Student: The target is the Enkurin domain-containing protein of Stentor coeruleus: MNSRNREVKTFSNIPATRSSINRLETEVKKLRKELDSLIALKIYKPDEVRNTDAHAIEELRHLIETKESTILQLKLML
The starting nanobody, numbered sequentially, is: QVQLQESGGGLVQAGGSLRLSCTYSGQTDDIQYMGWFRQAPGKERETVATIYPLLGSTQYADAVKGRFTISRDNAKDTVYLEMNSLKPEDTAVYYCASRNRSNGGGDFDNWGQGTQVTVSS

Tutor: Every structure and outcome here is a model's prediction rather than a measurement.

Student: What do the nanobody swaps Y52P in CDR2 and R99F in CDR3 do?

Tutor: The mutant ranks far lower than the starting design, our reference. Y52 hydrogen-bonded to target E34 and packed against L38 and A56, while R99 formed a salt bridge with target D53. Neither replacement offers that polar chemistry, but the model cannot place the mutant reliably, and either swap could be responsible.

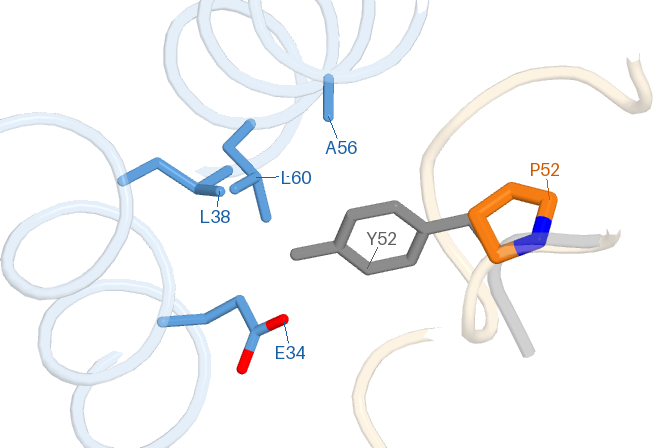
Y52P overlaid on the earlier pose near E34, L38, A56 and L60, with the old side chain gray, the new one orange and target residues blue. These views use one predicted model apiece and draw its polar contacts as dashes; the text goes by what most predictions agree on, which may be fewer bonds.

Student: And L55I in CDR2 with R101Y in CDR3?

Tutor: Binding is predicted to be weaker. L55 rested on the target's helical A56, E59 and L60, and R101 paired with target E34. Changed branching or lost charge might matter, though the new pose is too uncertain to tell.

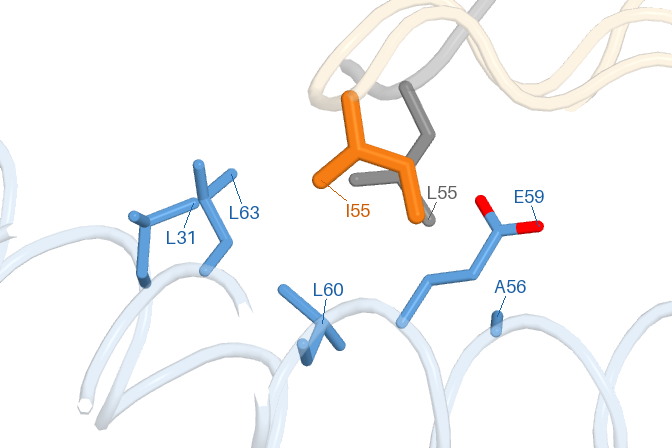
L55I beside target A56, E59 and L60.

Student: What about R101H alone?

Tutor: It is inferior by the score. Histidine is shorter and mostly neutral, so it probably cannot reproduce arginine's salt bridge to target E34. No dependable pose emerges to check that.

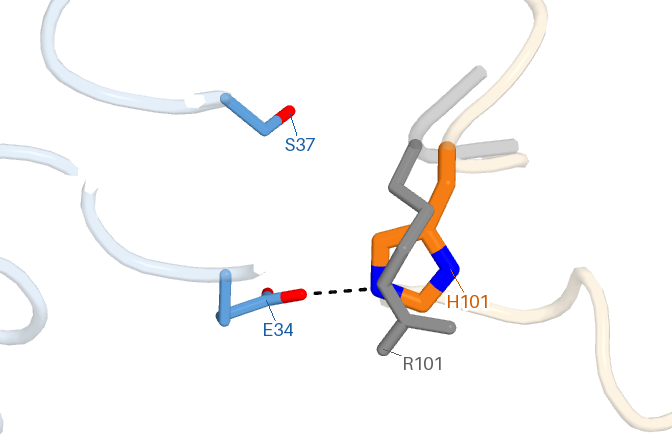
R101H beside target E34 and S37.

Student: How about Y33D in CDR1 with G105I in CDR3?

Tutor: This mutant is less likely to bind, by the model, and its placement is unclear. Y33 packed and hydrogen-bonded at target T52 and D53, where aspartate could meet repulsion. G105 only grazed target L41, K45 and E48, but isoleucine might restrict its loop.

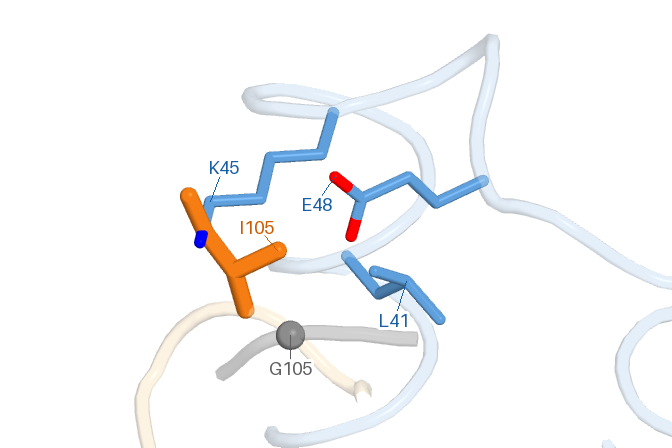
G105I overlaid on the earlier pose near target L41, K45 and E48.

Student: Suppose we take Y33Q with S102D in CDR3?

Tutor: The ranking is essentially unchanged, so the reference stays. Q33 only brushes target R50 and T52, and position 102 has no lasting contact either way. Binder Y52 trades target E34 for T52, perhaps compensating for the missing ring at 33.

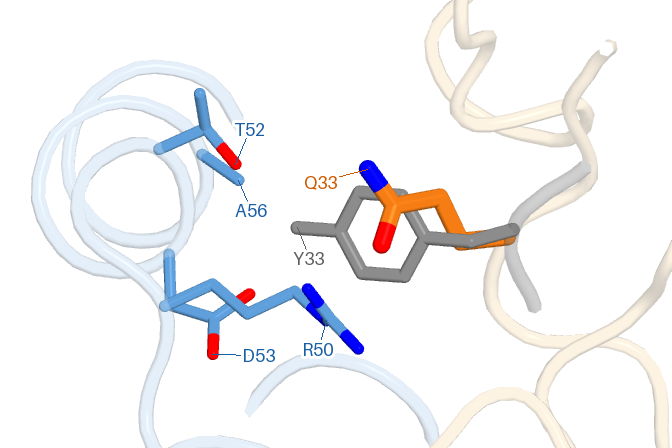
Y33Q beside target R50, T52 and D53.

Student: What follows from P53I in CDR2 and D107R in CDR3?

Tutor: The mutant is predicted to bind much more tightly and becomes the reference. D107 had no stable contact, whereas R107 packs against target E48 and forms a salt bridge. Opposite charges are a plausible explanation. Binder position 53 stays off the target, though removing proline could also help by altering the loop.

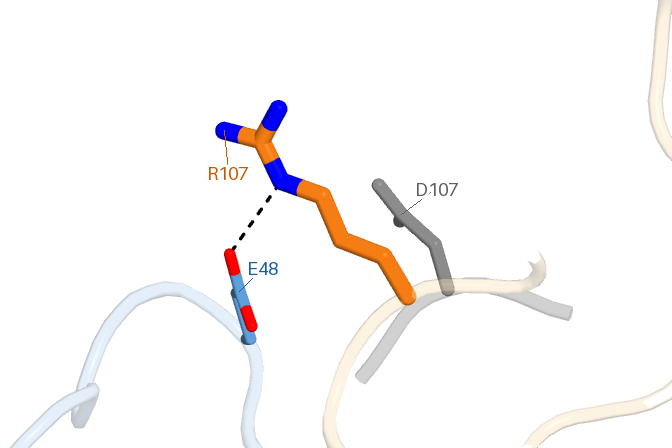
D107R beside target E48.

Student: How does Q32L in CDR1 fare?

Tutor: It ranks far lower. Leucine packs against target L38 but gives up glutamine's hydrogen bonds to E34 and S37. Neighboring binder Y33 also loses its packing on target R50 and D53, so the cost may extend along the loop.

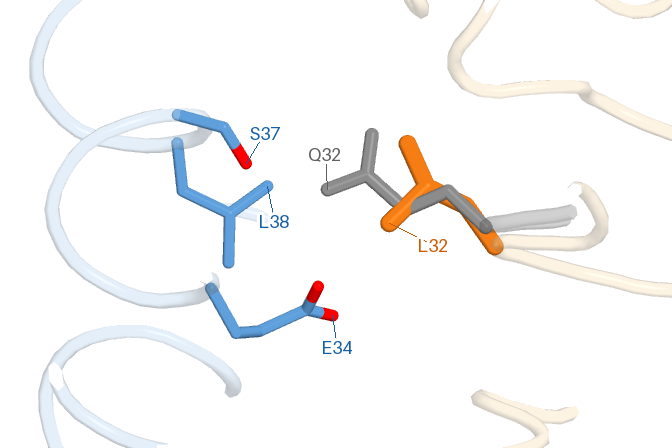
Q32L beside target E34, S37 and L38.

Student: And Q32L together with L54V in CDR2?

Tutor: Predicted binding is weaker than for the reference. L32 loses the same hydrogen bonds and only skims target E34 and L38, while V54 packs against E34 as leucine did. The drop is smaller than with Q32L alone, hinting that valine helps here.

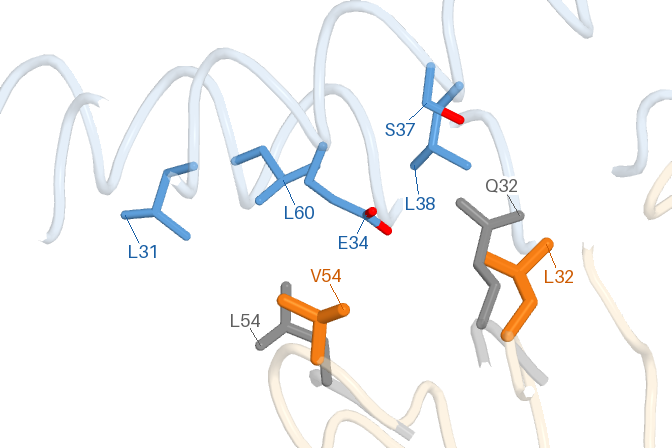
Q32L and L54V near target L31, E34, S37 and L38.

Student: What happens with T58W in CDR2 and R101S?

Tutor: The mutant is about level by the score, and neither swap is kept. T58 scarcely reached target T52, and W58 makes no consistent contact. S101 loses the salt bridge to target E34, so that pairing looks dispensable here, and its loss may not fully explain R101H.

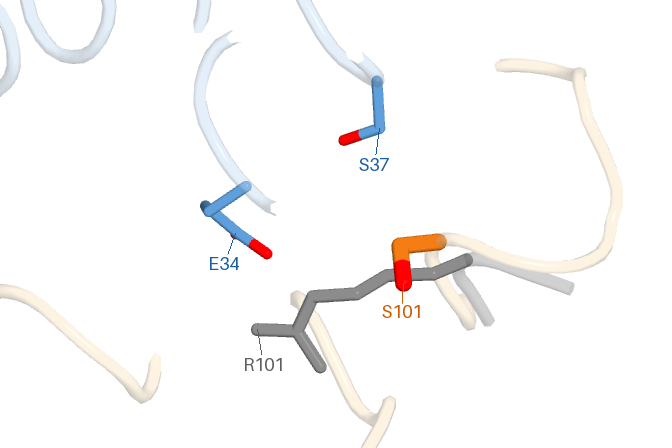
R101S beside target E34 and S37.

Student: What about Y33L with L54V?

Tutor: This mutant ranks higher and is our new reference. L33 gives up tyrosine's hydrogen bonds to target T52 and D53 and just grazes R50, while V54 packs against K30 as well as E34. Binder Y52 leaves E34 and hydrogen-bonds to T52. A smaller residue at 33 may make room for that, but the two swaps share the credit.

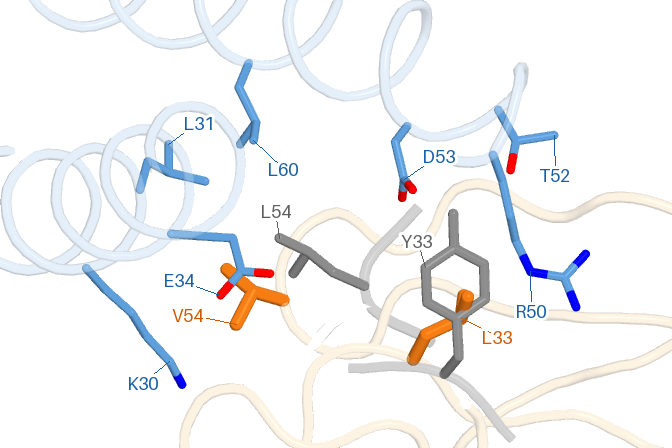
Y33L and L54V near target K30, E34, R50, T52 and D53.

Student: What does R99T do?

Tutor: By the model, it is far less likely to bind, with no trustworthy pose. R99 sat near target R50, a like charge, yet formed a salt bridge with D53. Short, neutral threonine removes both, which suggests the attraction outweighs the repulsion.

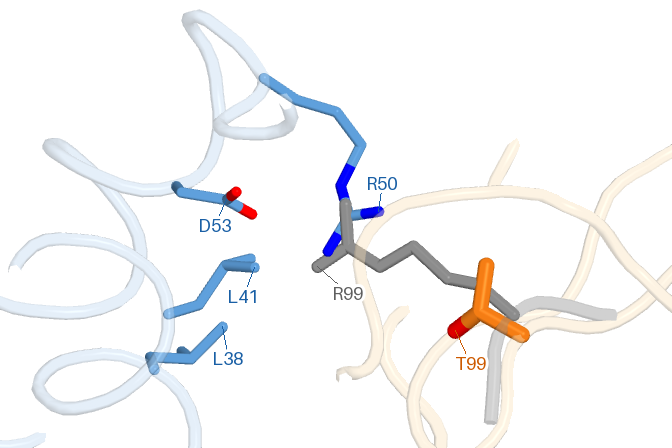
R99T near target L38, L41, R50 and D53.

Student: And R99N?

Tutor: It too ranks far lower, and its pose is unresolved. Asparagine can hydrogen-bond but lacks arginine's reach and charge. All the replacements at 99 fit the idea that target D53 needs a long, positive partner.

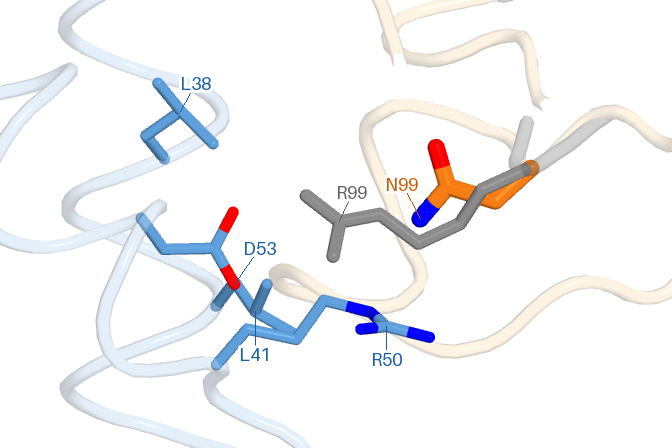
R99N overlaid on the earlier pose near target R50 and D53.

Student: How do Y52N and G105Q fare together?

Tutor: The mutant is predicted to bind much more weakly. Y52 hydrogen-bonded to both the backbone and side chains of target T52 and D53 and packed against A56, a span asparagine probably cannot cover. G105 had only glancing contacts, but glycine's flexibility may matter. Without a reliable pose, the blame remains open.

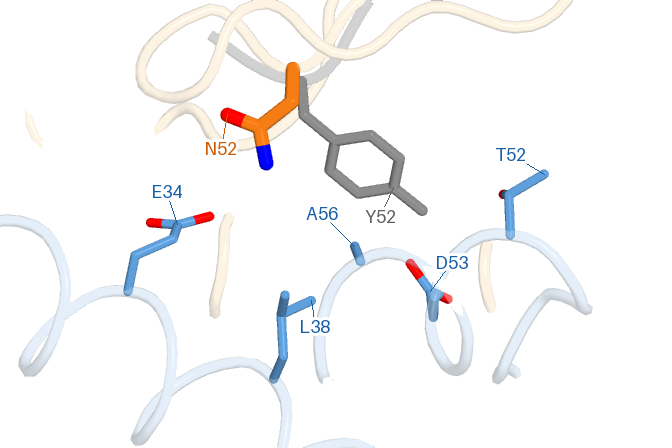
Y52N overlaid on the earlier pose near target T52, D53 and A56.

Student: What about F108W in CDR3?

Tutor: By the score, it is inferior. F108 packed against R50 in a target loop, whereas tryptophan hardly reaches it. Aromatic rings often suit arginine, but the larger one may fit this space poorly.

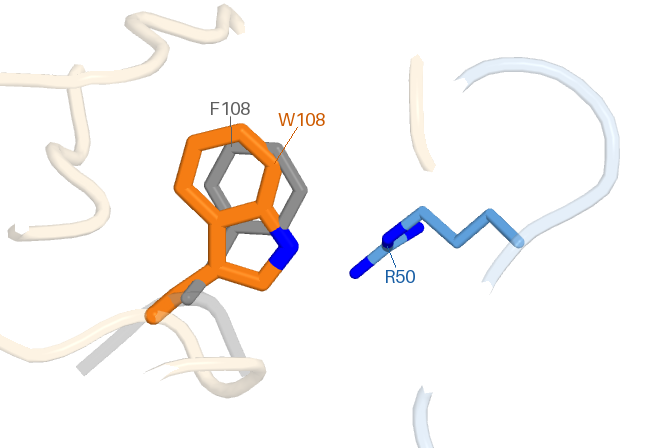
F108W beside target R50.

Student: And L55A with S57N, both in CDR2?

Tutor: That pair ranks lower. A55 still touches target A56 and L60 but loses E59, which N57 packs against more than serine did. Alanine presumably covers less of this partly hydrophobic surface, though neither swap is isolated.

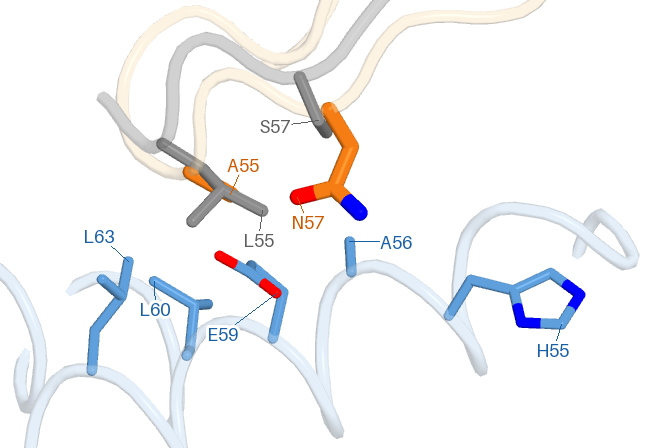
L55A and S57N near target A56, E59 and L60.

Student: What does Q32L do on the current reference?

Tutor: It is predicted to bind more tightly, and the swap is carried forward. L32 packs against target E34 and L38. Binder Y52 gains L38, and V54 gains L31 and a backbone hydrogen bond to E34, although R101 loses its salt bridge. With Y33L and L54V present, Q32 had already lost its bond to E34 and kept only the one to S37, so leucine probably sacrifices less than before.

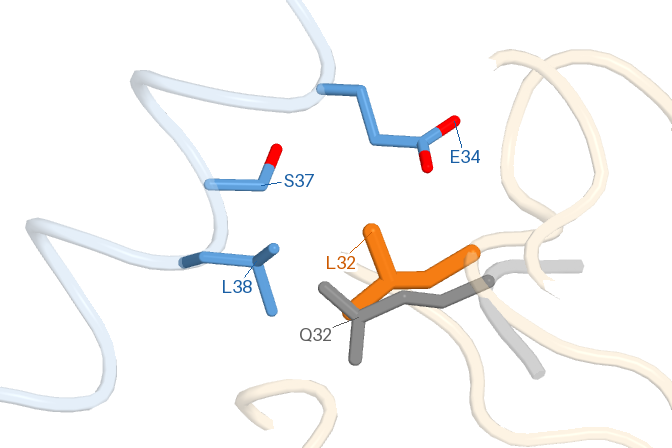
Q32L beside target E34, S37 and L38.

Student: What about L32A with S57I?

Tutor: The mutant is far inferior by the score. A32 keeps target E34 but loses L38. I57 replaces serine's hydrogen bond to target E59 with packing on T52, H55, A56 and E59. The pose shifts, and binder Y52 loses hydrogen bonds to T52 and D53. Lost packing at 32 or added bulk at 57 could be the cause.

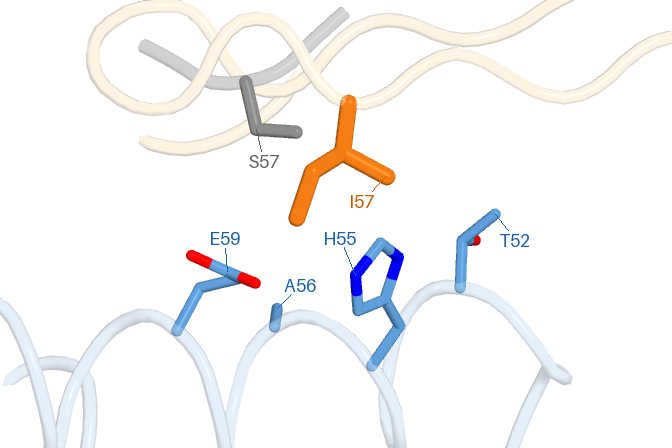
S57I beside target T52, H55, A56 and E59.

Student: Which design is best overall?

Tutor: The one carrying Q32L, Y33L, P53I, L54V and D107R ranks far above the start, with a confidently predicted interface: QVQLQESGGGLVQAGGSLRLSCTYSGQTDDILLMGWFRQAPGKERETVATIYIVLGSTQYADAVKGRFTISRDNAKDTVYLEMNSLKPEDTAVYYCASRNRSNGGGRFDNWGQGTQVTVSS

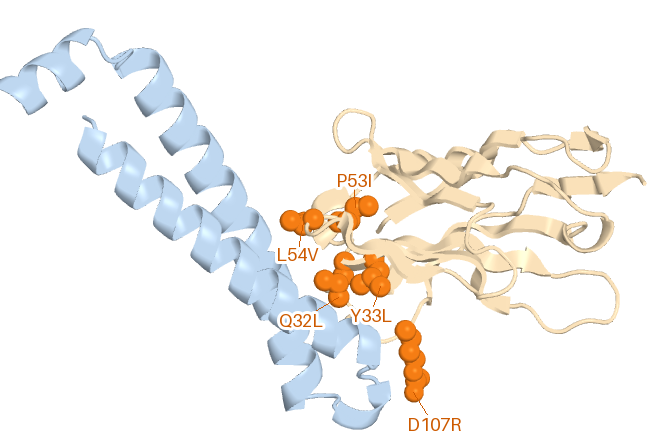
The final complex, with the target pale blue, the binder pale orange and side chains that differ from the start as orange spheres.

Student: So what does this target want from a binder?

Tutor: The predictions favor arginines facing its acidic residues: binder R99 at target D53, the best-supported requirement, and R107 at E48. They favor tyrosine at binder 52, which combines packing against target L38 and A56 with hydrogen bonds to T52 and D53.

Medium-sized hydrophobic side chains suit the helical surface: binder L32 against target E34 and L38, V54 against K30, L31 and E34, and L55 against A56, E59 and L60. Leucine at 32 is favored only once Y33L and L54V are both present. A small polar residue at 57 can hydrogen-bond to target E59, while binder 33 needs no aromatic ring.

The model disfavors neutral residues at binder 99, tryptophan in place of F108 and, on the starting design, histidine at 101. On weaker evidence from paired swaps, it also argues against aspartate at 33, shrinking 32, 52 or 55, enlarging 57 and replacing G105.